# Recognition of yeast profilin by an antibody Fv

The target is profilin from Saccharomyces cerevisiae: MSWQAYTDNLIGTGKVDKAVIYSRAGDAVWATSGGLSLQPNEIGEIVQGFDNPAGLQSNGLHIQGQKFMLLRADDRSIYGRHDAEGVVCVRTKQTVIIAHYPPTVQAGEATKIVEQLADYLIGVQY

The starting Fv, numbered sequentially along each chain, is: VH: QVQLVQSGAEVKKPGASVKVSCKASGYNFTLYEINWMRQAPGQGLEWMGWILPKLKWKTYADKFQGRVTFTLDTSISTAYMELSRLRSDDTAVYYCAREQGPELGGLDYWGQGTLVTVSS VL: DVVMTQSPLSLPVTLGQPASISCRSSQSVLGSDGKDYLHWYLQKPGQSPQLLIYLATKRASGVPDRFSGSGSGTDFTLKISRVEAEDVGVYYCMQAVGTHATFGQGTKLEIK

This is the structural model for those sequences.
């Protein structure tokens, strides 16, 4: 299949309503579903946040202009929340997966399916 | 050496169901997408859908939605395709084939095919 | 759905001569990643299909260099520089740019 099939299947799980896959450096979009499109500063802060979370800790996590409270930031995973909705960012060897979940979905369900895709991609060297 | 070995030919009556197996060997079964195709006698290839064993993600072609089901038994590296409410125009050779996910390199290994004949 | 249209549907060729098969898609098969998700297969008589070309231009393992693929977006071509007897069969293009794949109708290559 194509990279578009991965973002479409993420949404098809019902656990996220928007998803995008970037190159690891955040300089190219490989696929997007549900209209998720980040501004250059937003993806740039996320990409840097995997190596050094200080910027995200200071400024918050921004997705399409909406600020999300930072819940976790380490070398693989960045989670954010705004009210009952949130975002999940996971870095693989060659990609950054970013997904949004609506208030009707529990955060643990969304993080699980995004982390599972990341595990799969790492297993095939992506 | 990568191999996909399918179950043997079947003869079915209209209204029945058929379940075709595809046993994989020579690679890590969970990391490769399995696609299902069919080919009616004298006709071209028709894509039926795919399944990714690791994530259990599935897509069915619109024509088969509601009649086809893909399942797995990962303990024996086997994929299954079940087609229900069979009609005479479901007579075809059914193929499984693998595709490596993110490399997206097309269907590089195919099963030998399974003839399903639907007749009254 | 993306409709794949092949031409010609029947292609008689003299041994040693070149052959060319066209595949046109109703929508672009170019992914956001810059790759054309277009693959070519050969089904020899009595056999399962085999992969020839993937991502429009890349030869699969073991495929002779007389086979080449070209094109982008919606228009693609498979070329055989010198047809051999073993090249007889039906050639299919397939798009896989989204969640659904589709095959062309097939082109039957035969020696005249």
């Amino acid at each position: 299949m194509s990279w578009q099939a991965y973002t479409d299947n993420l949404i098809g799980t019902g656990k996220v309503d928007k998803a995008v896959i970037y190159s690891r450096a955040g300089d190219a979009v490989w696929a997007t579903s549900g209209g998720l499109s980040l501004q250059p500063n937003e993806i740039g802060e996320i990409v840097q946040g995997f190596d050094n979370p200080a910027g995200l800790q200071s400024n918050g996590l921004h997705i399409q202009g909406q600020k999300f409270m930072l819940l976790r930031a380490d070398d693989r995973s960045i989670y954010g929340r705004h009210d009952a909705e949130g975002v999940v960012c996971v870095r693989t060897k060659q990609t950054v997966i970013i997904a949004h979940y609506p208030p009707t979905v529990q955060a643990g369900e969304a993080t699980k399916i995004v982390e599972q895709l990341a595990d799969y991609l790492i297993g095939v060297q992506y | 050496q990568v191999q996909l070995v399918q179950s043997g030919a079947e003869v079915k009556k209209p209204g029945a169901s058929v379940k075709v197996s595809c046993k994989a060997s020579g690679y890590n079964f969970t990391l490769y997408e399995i696609n299902w195709m069919r080919q009616a006698p004298g006709q071209g290839l028709e894509w039926m859908g795919w399944i990714l064993p690791k994530l259990k993600w599935k897509t069915y072609a619109d024509k088969f939605q509601g009649r086809v089901t893909f399942t797995l038994d990962t303990s024996i590296s086997t994929a299954y395709m079940e087609l229900s409410r069979l009609r005479s125009d479901d007579t075809a050779v059914y193929y499984c084939a693998r595709e490596q996910g993110p490399e997206l390199g097309g269907l590089d290994y195919w099963g030998q095919g399974t003839l399903v004949t639907v007749s009254s | 759905d993306v409709v794949m249209t092949q031409s010609p549907l029947s292609l008689p060729v003299t041994l040693g001569q070149p052959a060319s098969i066209s595949c046109r898609s109703s929508q672009s098969v170019l992914g956001s990643d810059g790759k054309d998700y277009l693959h070519w297969y050969l089904q020899k008589p009595g056999q399962s299909p085999q992969l020839l070309i993937y991502l429009a231009t890349k030869r699969a393992s073991g495929v002779p260099d007389r086979f080449s693929g070209s094109g982008s977006g919606t228009d693609f071509t498979l070329k055989i520089s010198r047809v051999e007897a073993e090249d007889v069969g039906v050639y299919y293009c397939m798009q896989a740019v989204g969640t659904h794949a589709t095959f062309g109708q097939g082109t039957k290559l035969e020696i005249k």

All structures and binding outcomes here are computed predictions, not measurements.

## Trial 1

Heavy p.Glu99Pro + light p.Gly98Gln, in CDR-H3 and CDR-L3, leaves predicted affinity about level. Heavy Glu99 hydrogen-bonds to the backbone of profilin Met1, whereas proline makes no lasting contact. Light Gln98, like the glycine before it, only grazes profilin's N-terminus. The starting design remains the parent, the design on which the next trial builds.

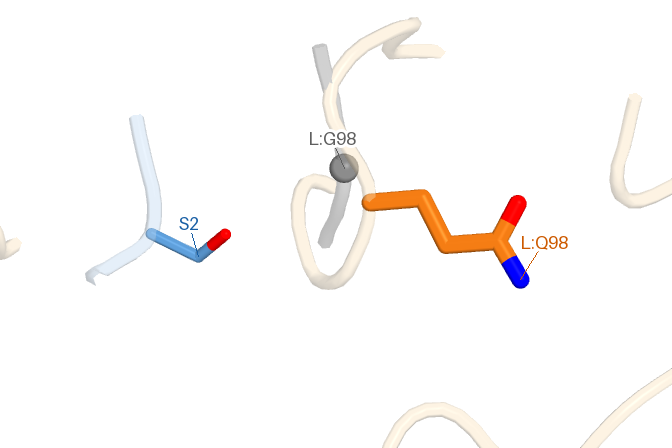
Light p.Gly98Gln beside profilin Ser2, with the old residue gray, the new one orange and the target blue. Dashes in these pictures mark polar contacts in a single prediction; a bond that most other predictions lack is treated as absent in the text.

## Trial 2

Heavy p.Pro102Tyr + light p.Ala96Asn gives a large predicted loss and is discarded. Heavy Pro102 rests against profilin Trp3 and Tyr6, but tyrosine merely brushes profilin Val124 and Tyr126. Light position 96 also loses its backbone hydrogen bond with profilin Ser2. The bulky tyrosine may not fit where proline sits, although either mutation could be responsible.

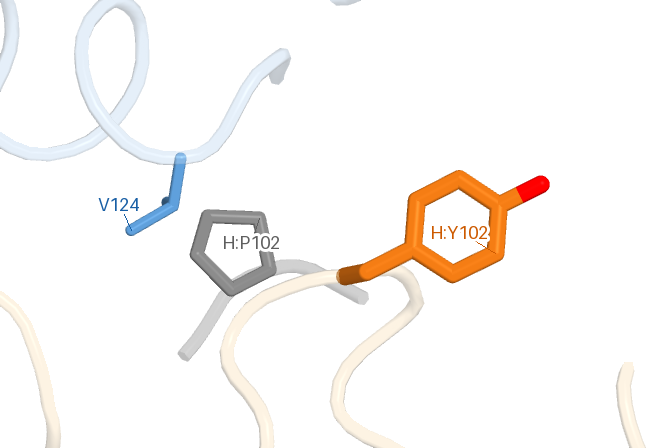
Heavy p.Pro102Tyr near profilin Val124, with the parent overlaid on the new pose.

## Trial 3

With heavy p.Leu104Thr in CDR-H3, predicted affinity rises slightly. Neither side chain holds a steady contact, but neighboring heavy Glu103 gains packing and a hydrogen bond with profilin Trp3. The smaller, more polar threonine may therefore act indirectly, by letting the loop settle differently. This variant becomes the parent.

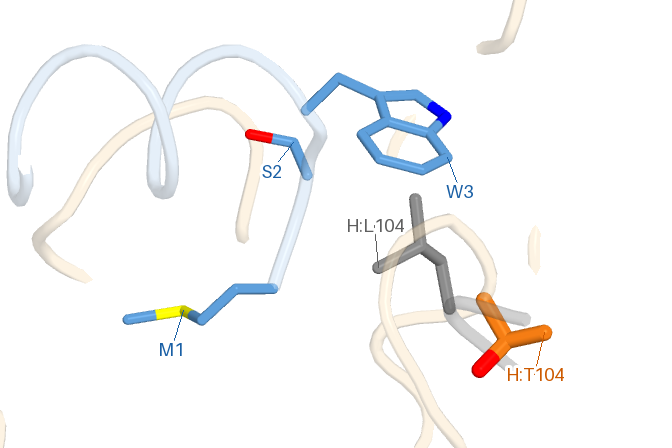
Heavy p.Leu104Thr with profilin Met1, Ser2 and Trp3.

## Trial 4

Light p.Thr99Met in CDR-L3 is predicted to bind about as tightly as the parent. Methionine lies against the same helical profilin residues as threonine, Ala5 and Asp8. The longer, more hydrophobic side chain finds no additional partner, and threonine stays.

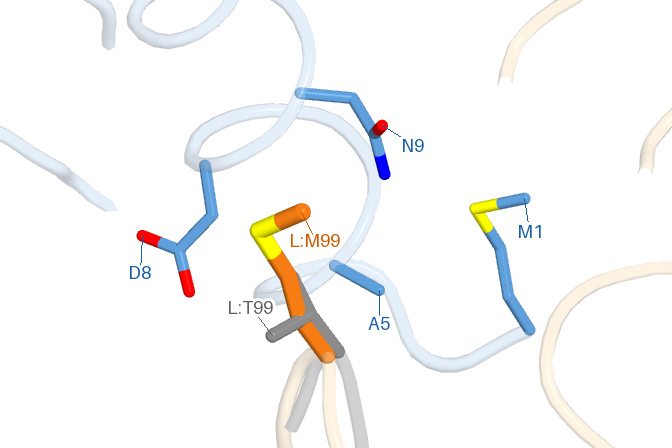
Light p.Thr99Met with profilin Met1, Ala5, Asp8 and Asn9.

## Trial 5

Heavy p.Leu55Tyr + p.Trp57Phe, both in CDR-H2, is predicted to destabilize the complex. Heavy Tyr55 adds a hydrogen bond to the backbone of profilin Tyr120, but trades contact with profilin's nonpolar Leu117 for charged Asp119. Heavy Phe57 loses tryptophan's contact with profilin Tyr6. Poorer hydrophobic packing may outweigh the new bond, and the pair is dropped.

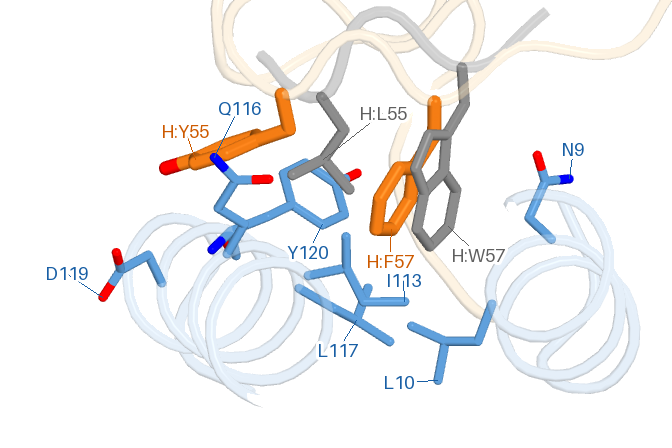
Heavy p.Leu55Tyr + p.Trp57Phe among profilin Asn9, Leu10, Gln116, Leu117, Asp119 and Tyr120.

## Trial 6

Heavy p.Gly101Leu + p.Glu103Pro in CDR-H3 makes little difference to predicted affinity. Heavy Leu101 reaches profilin Val124, while heavy Pro103 keeps glutamate's packing against profilin Trp3 and Tyr126 but loses the hydrogen bonds to both. Added nonpolar contact may roughly offset the lost polar bonds. The parent is kept.

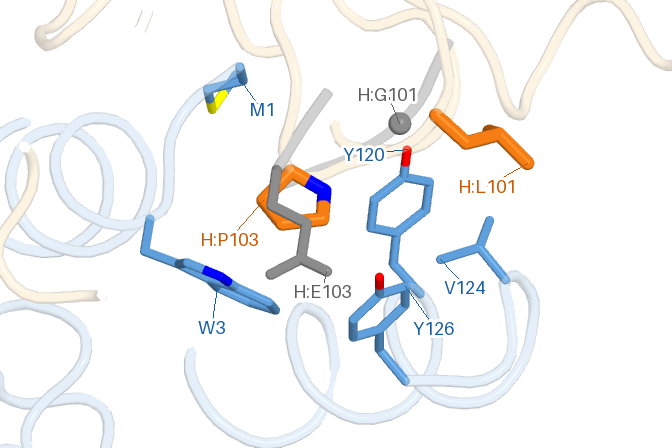
Heavy p.Gly101Leu + p.Glu103Pro with profilin Trp3, Tyr120, Val124 and Tyr126.

## Trial 7

After light p.Ala96Gln, predicted affinity is essentially unchanged, and the parent stands. Both residues only skim profilin Ser2. Tolerance of a larger amide here suggests that heavy Tyr102 is the more damaging mutation in trial 2, though asparagine itself is not tested alone.

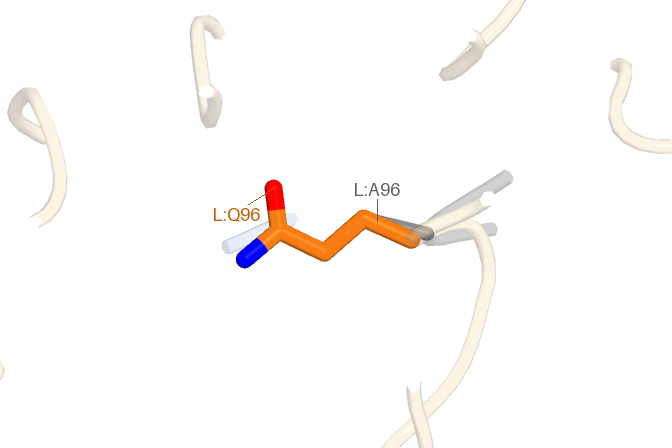
Light p.Ala96Gln, with no profilin residue near enough to be drawn.

## Trial 8

Heavy p.Trp57Phe + p.Glu99Pro + p.Glu103Pro yields no clear predicted gain or loss. Heavy Pro103 now touches profilin Trp3, Tyr6, Leu121 and Tyr126, and its backbone hydrogen-bonds to that Tyr6. However, the hydrogen bonds of both glutamates disappear, and heavy Phe57 loses profilin Leu117. These effects may cancel, and the combination is not adopted.

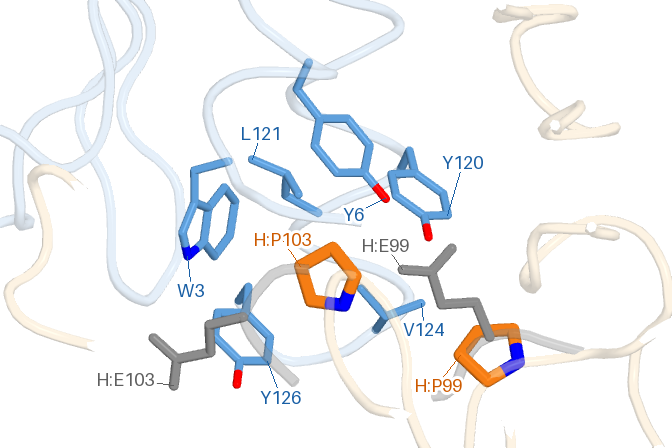
Heavy p.Glu99Pro + p.Glu103Pro with profilin Trp3, Tyr6, Leu121 and Tyr126, the parent overlaid on the new pose.

## Trial 9

With heavy p.Trp57Met, predicted affinity falls sharply. Tryptophan spans profilin Tyr6, Asn9 and Leu10 on the N-terminal helix and Leu117 on the C-terminal helix; methionine retains only Asn9 and Leu10. Hydrophobicity alone seems insufficient on this surface, which probably needs a flat, rigid ring. The mutation is rejected.

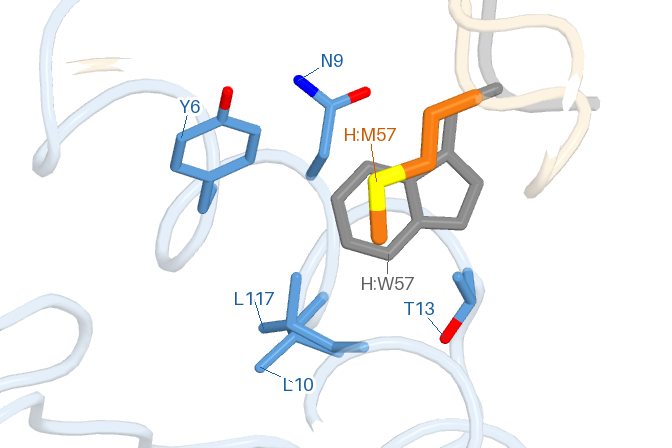
Heavy p.Trp57Met with profilin Tyr6, Asn9, Leu10 and Leu117.

## Trial 10

Heavy p.Trp57Tyr + light p.Ala96Ser brings a slight predicted gain. Tyrosine gives up profilin Leu10 but keeps Tyr6, Asn9 and Leu117, consistent with a need for an aromatic ring. Nearby heavy Trp50 exchanges profilin Asn9 for Ala5 and Tyr6. Light Ser96, like alanine, scarcely reaches profilin Ser2. The two contributions cannot be separated, and both mutations enter the parent.

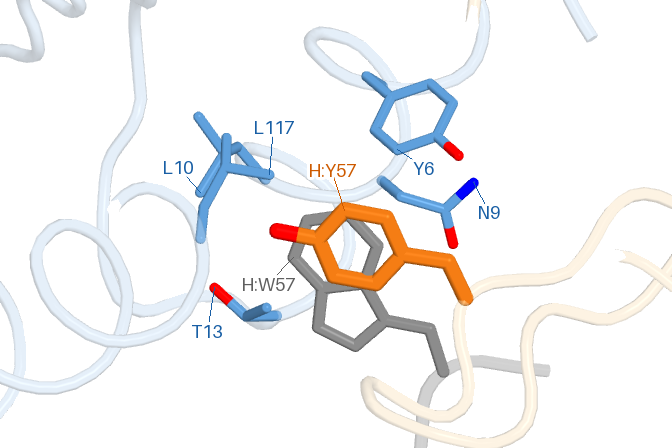
Heavy p.Trp57Tyr with profilin Tyr6, Asn9, Leu10 and Leu117.

## Trial 11

Heavy p.Glu33Pro + light p.Ser32Gly + light p.His100Lys is predicted to bind slightly more tightly. In CDR-H1, proline forfeits glutamate's hydrogen bonds to profilin Met1 and Tyr6. In CDR-L1, glycine loses serine's packing against profilin Trp30, while light position 100 remains in marginal contact with profilin Met1.

These local changes do not explain the result. The benefit may arise elsewhere, since light Asp33 gains a hydrogen bond to profilin Trp3 and light Ser96 gains a backbone bond with profilin Ser2. All three mutations are carried forward.

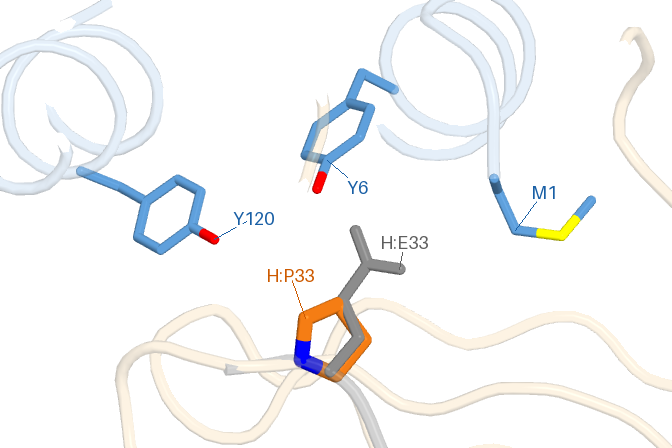
Heavy p.Glu33Pro with profilin Met1, Tyr6 and Tyr120.

## Trial 12

Heavy p.Glu103Pro + light p.Lys100Tyr is predicted to stabilize the complex. In this parent, heavy Glu103 contacts only profilin Tyr126. Proline nestles among profilin Trp3, Tyr6, Tyr120, Leu121 and Tyr126, with a backbone hydrogen bond to Tyr6, largely taking over the site of heavy Pro102. Light Tyr100, like lysine, only grazes profilin Met1.

A compact nonpolar ring plausibly suits this aromatic cluster. Yet the combinations containing heavy Pro103 in trials 6 and 8 are neutral, so the surrounding sequence or light Tyr100 may matter too. The pair joins the parent.

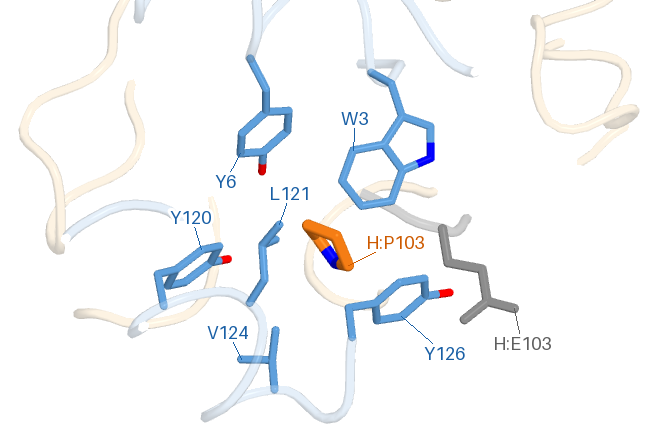
Heavy p.Glu103Pro among profilin Trp3, Tyr6, Tyr120, Leu121 and Tyr126, with the parent overlaid on the new pose.

## Trial 13

Heavy p.Glu99Ile holds predicted affinity about steady. Isoleucine replaces a hydrogen bond to the backbone of profilin Met1 with packing against the same residue. Heavy Gly105 meanwhile forms its own backbone bond with that methionine, which may compensate. The parent retains glutamate.

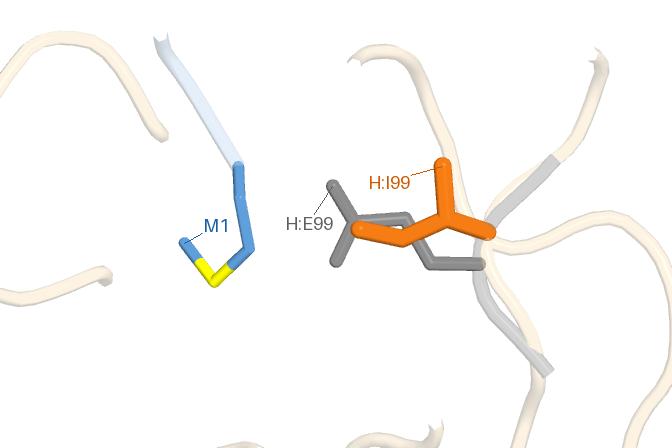
Heavy p.Glu99Ile beside profilin Met1.

## Trial 14

Heavy p.Tyr57Phe + p.Glu99Ile is predicted to leave the complex about as stable as before. Phenylalanine preserves tyrosine's contacts with profilin Tyr6 and Asn9, and isoleucine again lies against profilin Met1. Because isoleucine alone is neutral, the tyrosine hydroxyl appears dispensable. Neither mutation is kept.

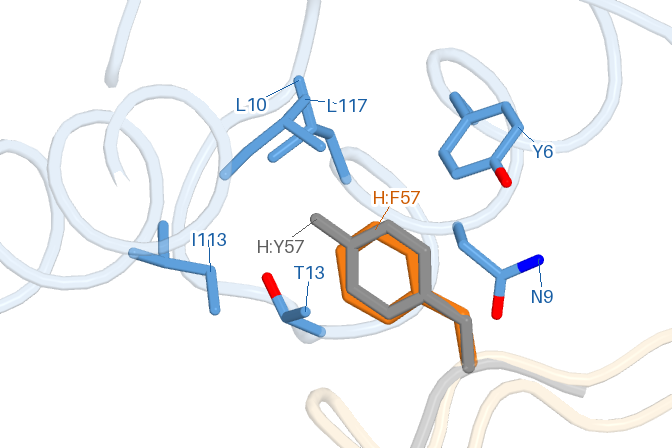
Heavy p.Tyr57Phe with profilin Tyr6, Asn9, Leu10 and Leu117.

## What the predictions favor

The best design comes from trial 12 and is predicted to bind far more tightly than the start, with a confidently modelled interface. It carries heavy p.Glu33Pro + p.Trp57Tyr + p.Glu103Pro + p.Leu104Thr and light p.Ser32Gly + p.Ala96Ser + p.His100Tyr.

Its sequence is: VH: QVQLVQSGAEVKKPGASVKVSCKASGYNFTLYPINWMRQAPGQGLEWMGWILPKLKYKTYADKFQGRVTFTLDTSISTAYMELSRLRSDDTAVYYCAREQGPPTGGLDYWGQGTLVTVSS VL: DVVMTQSPLSLPVTLGQPASISCRSSQSVLGGDGKDYLHWYLQKPGQSPQLLIYLATKRASGVPDRFSGSGSGTDFTLKISRVEAEDVGVYYCMQSVGTYATFGQGTKLEIK

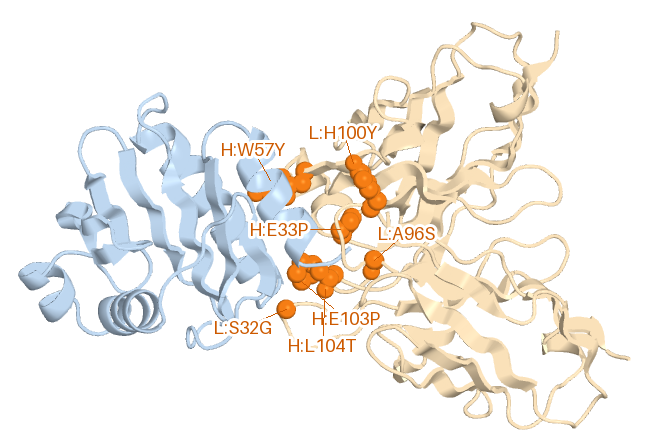
The final complex, with profilin pale blue, the Fv pale orange and side chains that differ from the start as orange spheres.

The predictions favor a binder that covers profilin's two terminal helices with rings and nonpolar side chains. The clearest preference is for an aromatic residue at heavy 57, facing profilin Tyr6 and Asn9, with heavy Trp50 alongside. Heavy Leu31, Leu52 and Leu55 gather around profilin Tyr120. In CDR-H3, the favored arrangement is proline at heavy 102 and 103 followed by threonine, which seats a compact ring in profilin's aromatic cluster.

Polar contacts complete the modelled interface. The backbones of light Ser96 and Val97 hold profilin Ser2, light Asp33 bonds to profilin Trp3, and light Thr99 to profilin Asp8. Position 99 in either chain nevertheless tolerates a nonpolar replacement, and the hydrogen bonds of heavy Glu33 appear expendable.

The predictions argue against flexible methionine in place of the ring at heavy 57. They also disfavor bulky tyrosine at heavy 55 or 102, though less certainly, because each is tested only alongside another mutation.